The binder covers a patch of the YCII-related domain protein from Bacillota made up of a charged loop, the helix that follows it, and a small part of a nearby strand and loop. The binder is an antibody Fv, with heavy (HC) and light (LC) chains each numbered sequentially. All structures and binding effects described here are predicted by computation, and none is measured in the laboratory.

Target sequence: MPVQKAPKKHYLLKSQGPRRRDITKEERSIMDAHVAYWTEKMDAGIVLAFGPVHDPSGAYGVAIVEVDDENQVQALIADDPAVKVSLLRTESYPMLAVLPKK

Starting design: VH: EVQLEQSGAELMKPGASVKISCKATGYTSTIYHIEWIKQRPGHSLEWIGEIRVQIGFAYYNEKVKGKVTFTADASSNTAYMQLSSLTSEDSAVYYCAREHNGIWYWGQGTTLTVSS VL: DIELTQSPATLSVTPGDSVSLSCRASQSVKNYLHWYQQKSHESPRLLIKYANQLVSGIPSRFSGSGSGTDFTLSINSVETEDFGVYFCQQDDKLPMTFGGGTKLDIK

Structure prediction before any mutation:
Amino acid sequence: MPVQKAPKKHYLLKSQGPRRRDITKEERSIMDAHVAYWTEKMDAGIVLAFGPVHDPSGAYGVAIVEVDDENQVQALIADDPAVKVSLLRTESYPMLAVLPKK
Amino acid sequence: EVQLEQSGAELMKPGASVKISCKATGYTSTIYHIEWIKQRPGHSLEWIGEIRVQIGFAYYNEKVKGKVTFTADASSNTAYMQLSSLTSEDSAVYYCAREHNGIWYWGQGTTLTVSS
Amino acid sequence: DIELTQSPATLSVTPGDSVSLSCRASQSVKNYLHWYQQKSHESPRLLIKYANQLVSGIPSRFSGSGSGTDFTLSINSVETEDFGVYFCQQDDKLPMTFGGGTKLDIK
Repeated sequence: MPVQKAPKKHYLLKSQGPRRRDITKEERSIMDAHVAYWTEKMDAGIVLAFGPVHDPSGAYGVAIVEVDDENQVQALIADDPAVKVSLLRTESYPMLAVLPKK
Repeated sequence: EVQLEQSGAELMKPGASVKISCKATGYTSTIYHIEWIKQRPGHSLEWIGEIRVQIGFAYYNEKVKGKVTFTADASSNTAYMQLSSLTSEDSAVYYCAREHNGIWYWGQGTTLTVSS
Repeated sequence: DIELTQSPATLSVTPGDSVSLSCRASQSVKNYLHWYQQKSHESPRLLIKYANQLVSGIPSRFSGSGSGTDFTLSINSVETEDFGVYFCQQDDKLPMTFGGGTKLDIK
């Protein structure tokens, strides 16, 4: 009988920033670094999808990640340039299933 | 050298919608914003908003709430601005622009005329 | 929103004159203030970035000064090709905003 390996886990990440309308030039630059960071993770196959959500009460970002465990998720969040400087707060939620587009 | 090429002039009737494009070439950065600016004769230039082309994230001037929608196609480095429910107040030249290290690059402008 | 107030609205000069154009911000924009020239039916042309930095390719007769809320564009020995509208822009905070412009007429 082959040994069954633990399946990869999926998490929904939700990133929220300040609700201020007077976003500064420095804050916009940090957001550019944030996008580059998650684009690299997508290119590496860790992120299945990511993008902004247009919510009338305030925009936020989402990402769906495929990882081995929650520690890997927390490391991904902590290394985000926008999280490092407290511009964004990112929460993670375990997902019961993911059905990606082929 | 960054260059911004906009779609051509538009003549529209009131109540219609229009979509203006801005294609960036000479790209040297992976992340950038495209800014949209309205210029009406006799009025100050007005910032409409910006979109980060790579992910389609948009930020709007509150004064244009409900009038304007930004989209982007990252694979072609093209940003789009859609104006809805056109009125004569929307007649203007619309510019796209991009800032990089203090240098502002401007498209050639797209003239929109809304006339019955 | 940060209001940029330019003065004078119109200025008529003879080639060879020197002029100064004012831009005042309703609150500090640090040095994130830029100056443009716009001629009829053209897109804006950046002259000065960050209040006082001359952009490559712009004649040295143009200069900028100021910081915070009070800024000045100076043109030493105006030439006939200098006619047009000059305006300031701040991009320190969104929404970025523009001055109403100064029209420079050359006699």

The starting design, which has no reliable pose on the target, is the current lead at the outset. Step 1 combines HC Tyr59Ala in CDR-H2 with LC Pro95Glu in CDR-L3, so neither old residue has known contacts. The pair is disfavored by the calculation. The pose stays uncertain, and the effects of removing an aromatic ring and replacing a rigid proline cannot be separated.

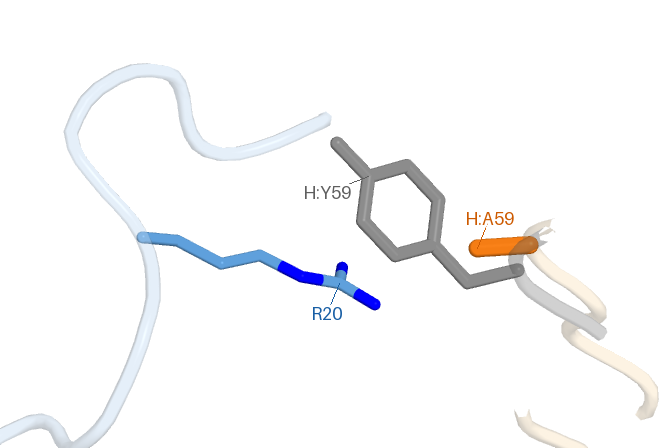
HC Tyr59Ala near target Arg20, with the old binder laid onto the new pose; close-ups show the old side chain in gray, the new one in orange and target residues in blue. These views use one predicted model apiece and draw its polar contacts as dashes; the discussion ignores those that don't recur across predictions.

Step 2 makes the change HC Arg52Ser in CDR-H2, where the arginine has no established partner. The calculation rates it about level with the current lead, and it is not kept. The small, neutral serine makes no lasting contact with the target.

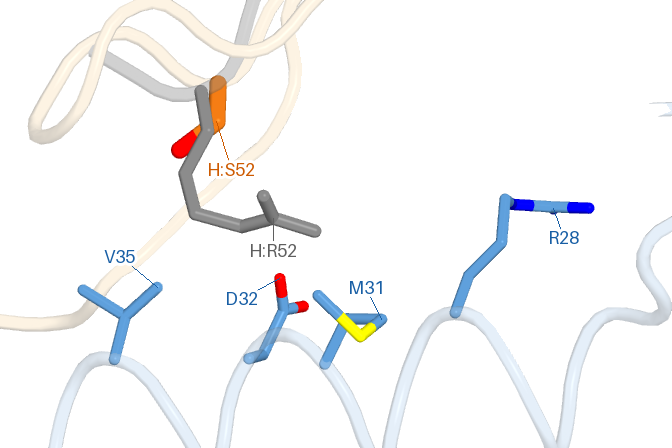
HC Arg52Ser with target Arg28, Met31, Asp32 and Val35.

Step 3 trims a CDR-H1 residue whose contacts are also undefined, with HC Ile31Ala. The calculation shows no real preference, so isoleucine stays. Losing most of this hydrophobic side chain leaves the pose unresolved.

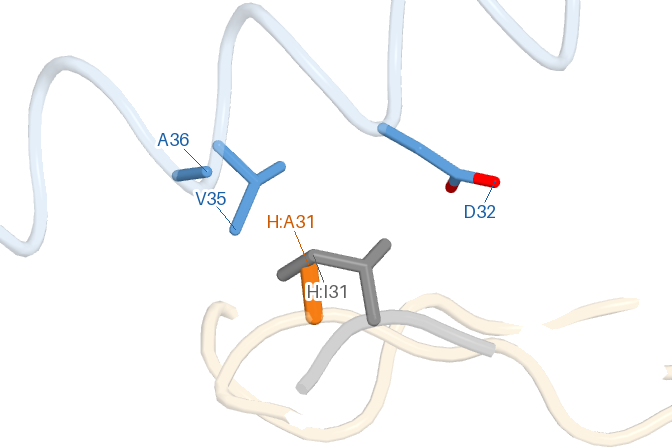
HC Ile31Ala with target Asp32, Val35 and Ala36.

Step 4 shortens the same isoleucine by just one carbon, with HC Ile31Val. The result is again neutral, and the current lead stands. Valine preserves the branched, nonpolar character and brings no dependable pose.

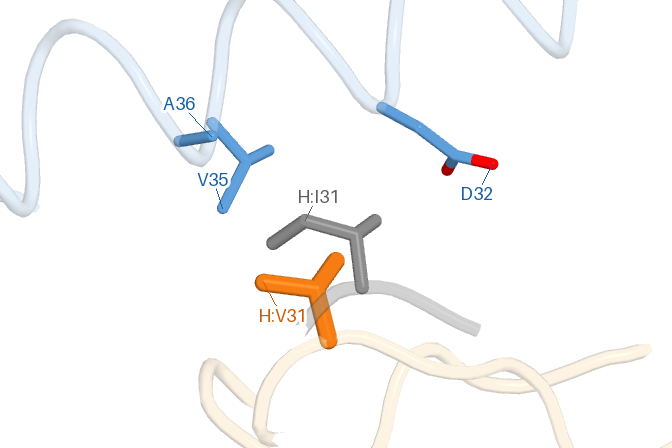
HC Ile31Val with target Asp32, Val35 and Ala36.

Step 5 puts an aromatic ring there, with HC Ile31Phe. This change is disfavored. The position may tolerate smaller side chains better than larger ones, although no reliable contacts are available to confirm it.

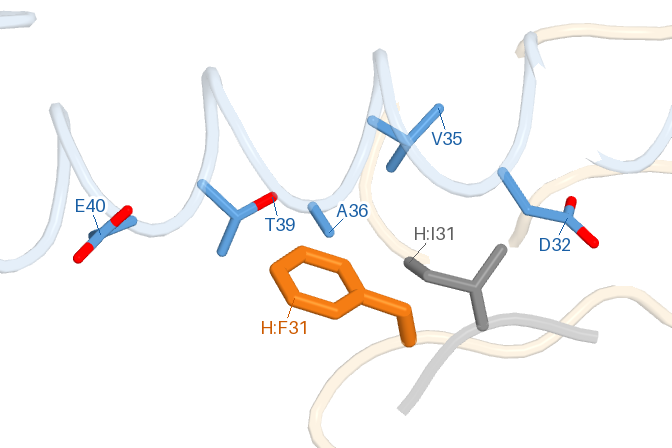
HC Ile31Phe with target Asp32, Val35, Ala36, Thr39 and Glu40.

Step 6 introduces LC Leu94Tyr in CDR-L3, at a leucine with no assigned contacts. The calculation disfavors it. Tyrosine is bulkier and more polar, but the pose remains too uncertain to reveal a cause.

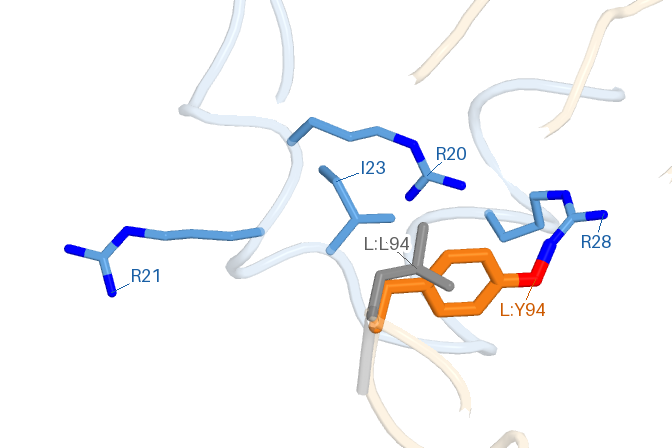
LC Leu94Tyr with target Arg20, Arg21, Ile23 and Arg28.

Step 7 exchanges a ring of unknown role for a positive charge, with HC Tyr59Arg alone. The variant is disfavored relative to the current lead. It cannot be placed with confidence either, so contacts offer no explanation.

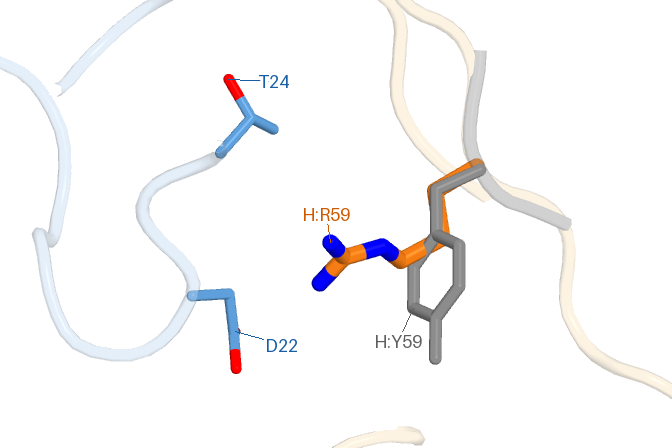
HC Tyr59Arg with target Asp22 and Thr24, the old binder laid onto the new pose.

Step 8 keeps the charge of a CDR-L3 residue with no defined partner, through LC Lys93Arg. The change is favored by the calculation and enters the current lead. A pose now emerges in which LC Arg93 lies against target Asp22 and Thr24 and forms a salt bridge with Asp22. Its flat guanidinium group offers more hydrogen-bond donors than the amine of lysine, which probably helps it hold this loop.

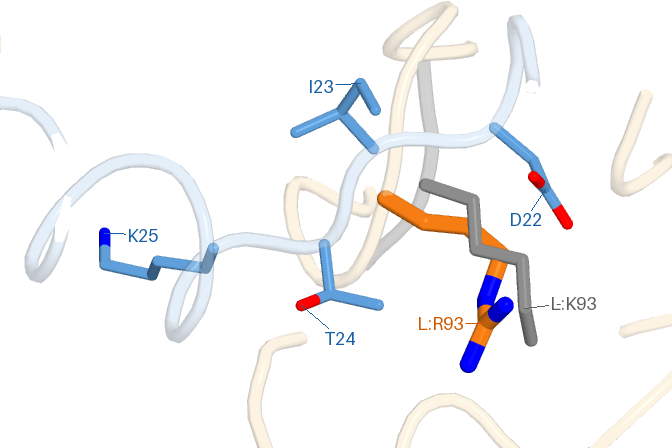
LC Lys93Arg with target Asp22, Ile23, Thr24 and Lys25.

Step 9 pairs HC Phe57Val in CDR-H2 with HC Glu99Ile in CDR-H3. The phenylalanine rests on target Pro52, and the glutamate forms a salt bridge with target Lys25. The calculation strongly disfavors the pair, and no reliable pose survives. Valine offers proline less surface and isoleucine cannot pair with a charge, so either change could be responsible.

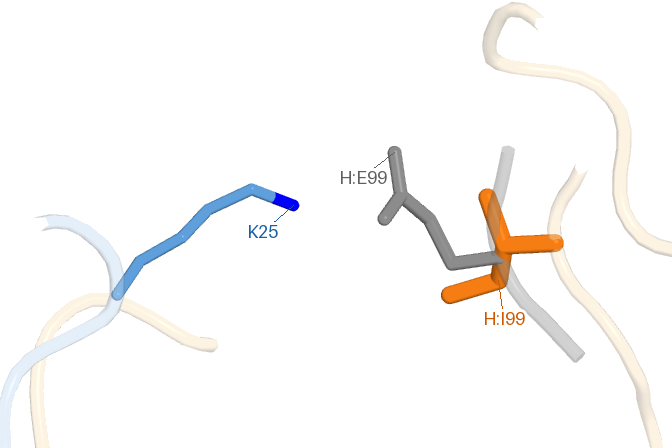
HC Glu99Ile with target Lys25, the variant laid onto the earlier design's pose.

Step 10 combines HC Phe57Tyr, at the ring touching target Pro52, with LC Leu94Arg. That leucine nestles against target Ile23 and Arg28 and makes a backbone-to-backbone hydrogen bond with Ile23. Together the changes are heavily disfavored, and the pose becomes uncertain. An arginine beside target Arg28 could be repelled, while the new hydroxyl might suit a nonpolar contact poorly; this step cannot tell which matters.

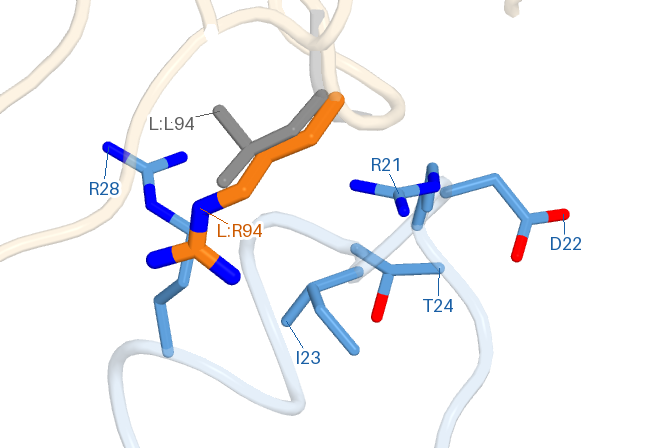
LC Leu94Arg with target Arg21, Asp22, Ile23, Thr24 and Arg28, the variant laid onto the earlier design's pose.

Step 11 joins HC Ile55Leu with HC Tyr59Arg, both in CDR-H2. In the current lead the isoleucine contacts target Val35, Phe50 and Pro52, and the tyrosine covers target Ile23. This combination is disfavored by a wide margin and loses the pose. Arginine, already disfavored alone in the starting design, seems a poor partner for a hydrophobic residue, but the different branching of leucine may also contribute.

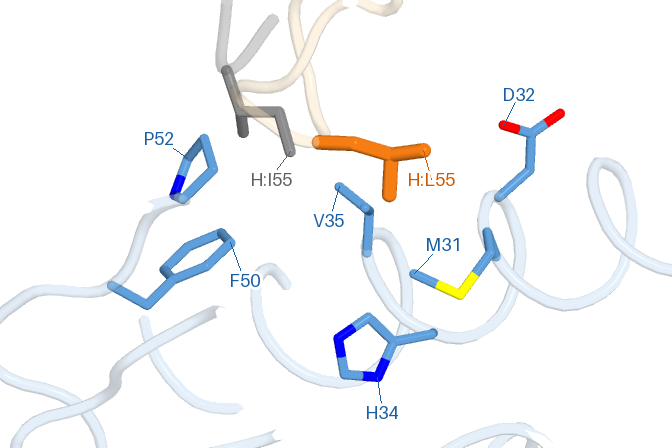
HC Ile55Leu with target Met31, Asp32, His34, Val35, Phe50 and Pro52, the variant laid onto the earlier design's pose.

Step 12 makes the single change HC Glu99Trp, at the glutamate paired with target Lys25. The calculation strongly disfavors it and no longer places the binder reliably. Like the isoleucine tried here, tryptophan removes the negative charge, which suggests that the salt bridge matters, though its bulk could add to the penalty.

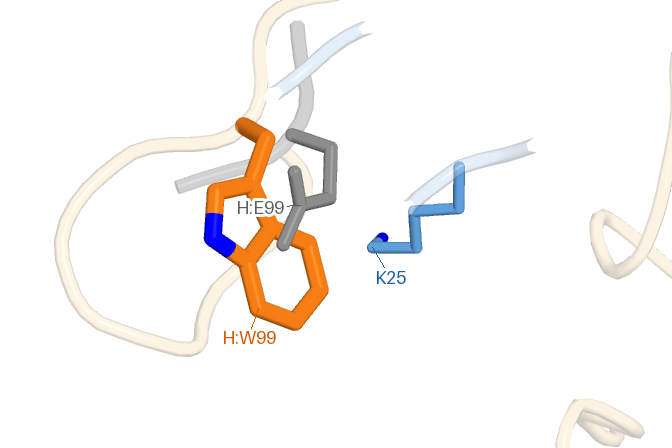
HC Glu99Trp with target Lys25, the variant laid onto the earlier design's pose.

Step 13 applies LC Asp91Ser to a CDR-L3 aspartate that also forms a salt bridge with target Lys25. This change is sharply disfavored, and the pose dissolves. Because serine is small and polar, lost charge is a likelier cause than crowding. The lysine appears to need an acidic partner from each chain.

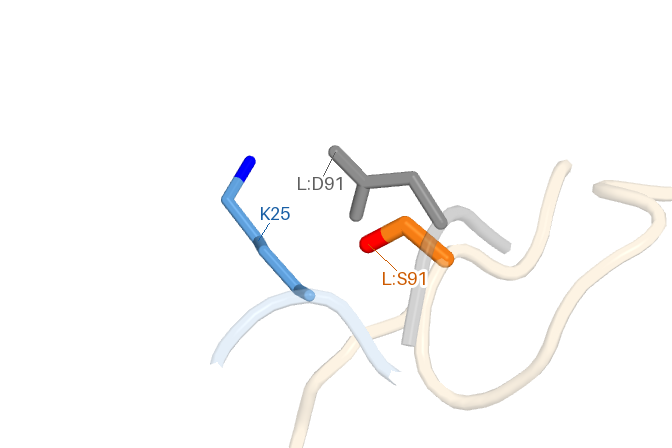
LC Asp91Ser with target Lys25.

Step 14 combines HC Val53Thr and HC Gly56Leu, at CDR-H2 residues that make no persistent contact with the target. The calculation favors the pair, and both changes join the current lead. Neither new side chain touches the target steadily, yet contacts shift elsewhere. LC Asp91 gains a hydrogen bond involving backbone with target Arg28, while HC Glu35 and HC Glu50 lose their salt bridges to that arginine and HC Ile55 leaves target Pro52. Like charges also draw together, HC Arg52 with target Arg28 and LC Arg93 with target Arg20. These shifts do not explain the gain; an altered loop conformation is possible, and neither change can be credited alone.

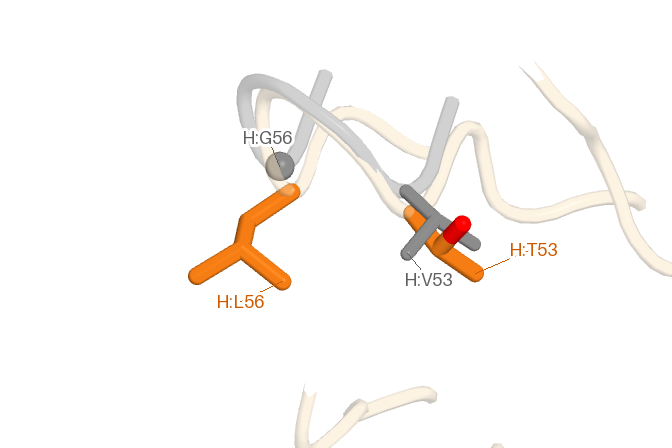
HC Gly56Leu and HC Val53Thr, with no target residue close enough to be drawn.

Step 15 introduces HC Gln54Phe in CDR-H2, where the glutamine only grazes target Thr39. The change is disfavored by the calculation. The ring does settle against target Val35 and Thr39, and HC Ile55 regains target Pro52, so the contacts do not account for the outcome. More nonpolar contact does not guarantee a better prediction.

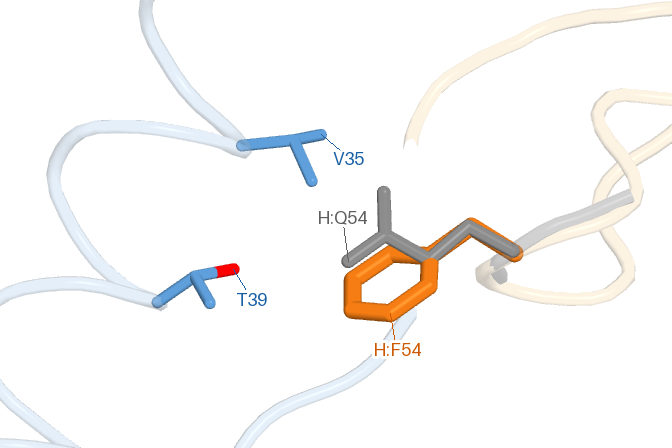
HC Gln54Phe with target Val35 and Thr39.

Step 16 makes the change HC Arg52Asn. The arginine forms a salt bridge with target Asp32 but also sits near the like charge of target Arg28. The calculation favors asparagine, which is carried into the current lead. It merely brushes target Asp32, but HC Glu50 recovers its salt bridge with target Arg28 and LC Arg93 gains packing against target Asp22, while the LC Asp91 hydrogen bond to Arg28 disappears. Relief of repulsion plausibly outweighs the lost Asp32 pairing. Serine also removed this charge, to no benefit in the starting design, so the gain may depend on the intervening changes or on asparagine itself.

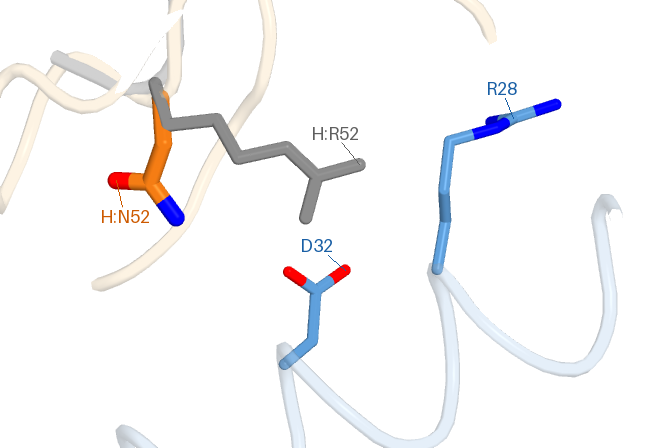
HC Arg52Asn with target Arg28 and Asp32.

Step 17 pairs the reversion HC Leu56Gly with LC Asp92Tyr in CDR-L3. The leucine has no stable target contact, while the aspartate shares a backbone-to-backbone hydrogen bond with target Lys25 and lies near the like charge of target Glu26. The pair is strongly disfavored. Tyrosine keeps the backbone bond and leans on target Thr24, glycine makes no steady contact, and LC Arg93 loses its packing on target Asp22. The ring may disturb its neighbor, or glycine may loosen CDR-H2; the effects are not separable.

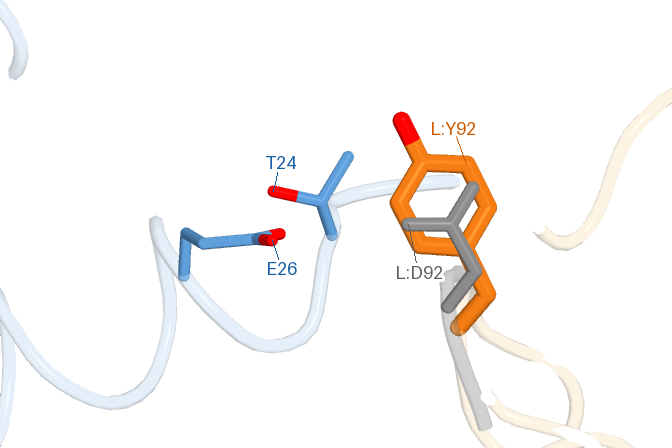
LC Asp92Tyr with target Thr24 and Glu26.

The best design overall is the one from step 16, carrying HC Arg52Asn, HC Val53Thr, HC Gly56Leu and LC Lys93Arg. The calculation favors it greatly over the starting design, although its predicted interface is only moderately confident.

Final design: VH: EVQLEQSGAELMKPGASVKISCKATGYTSTIYHIEWIKQRPGHSLEWIGEINTQILFAYYNEKVKGKVTFTADASSNTAYMQLSSLTSEDSAVYYCAREHNGIWYWGQGTTLTVSS VL: DIELTQSPATLSVTPGDSVSLSCRASQSVKNYLHWYQQKSHESPRLLIKYANQLVSGIPSRFSGSGSGTDFTLSINSVETEDFGVYFCQQDDRLPMTFGGGTKLDIK

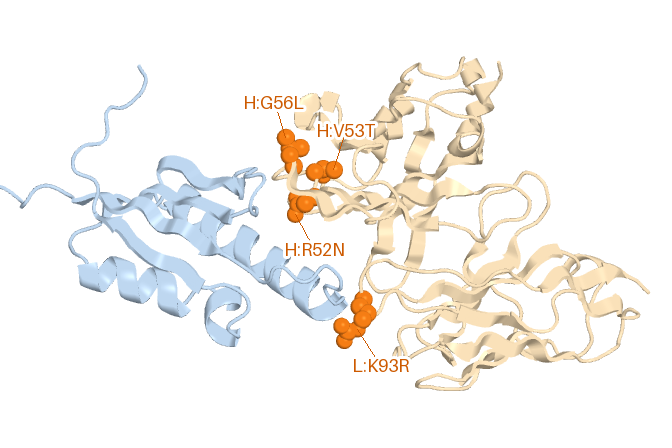
The whole final complex, with the target in pale blue, the binder in pale orange and the side chains that differ from the start as orange spheres.

Against this target, the predictions favor well-matched charges: acidic side chains at HC 99 and LC 91 for target Lys25, arginine at LC 93 for target Asp22, and a neutral asparagine at HC 52, which appears to let HC Glu50 pair with target Arg28. The model also sets LC Lys30 and LC Tyr32 against target Glu26 and HC His33 against target Asp32, though these binder positions are untested. LC Asp92 and LC Leu94 bond to the target backbone at Lys25 and Ile23.

Nonpolar contact comes from HC Ile31 on the target helix, HC Ile55 on target Val35 and Pro52, HC Phe57 on target Pro52 and Ala59, and LC Leu94 on target Ile23. The predictions support keeping these, although HC 55 and HC 57 were changed only in combinations, and they favor HC Thr53 and HC Leu56 as a pair. They weigh against removing either acidic partner of target Lys25, placing arginine at HC 59, and adding aromatic bulk at HC 31, HC 54 or LC 94.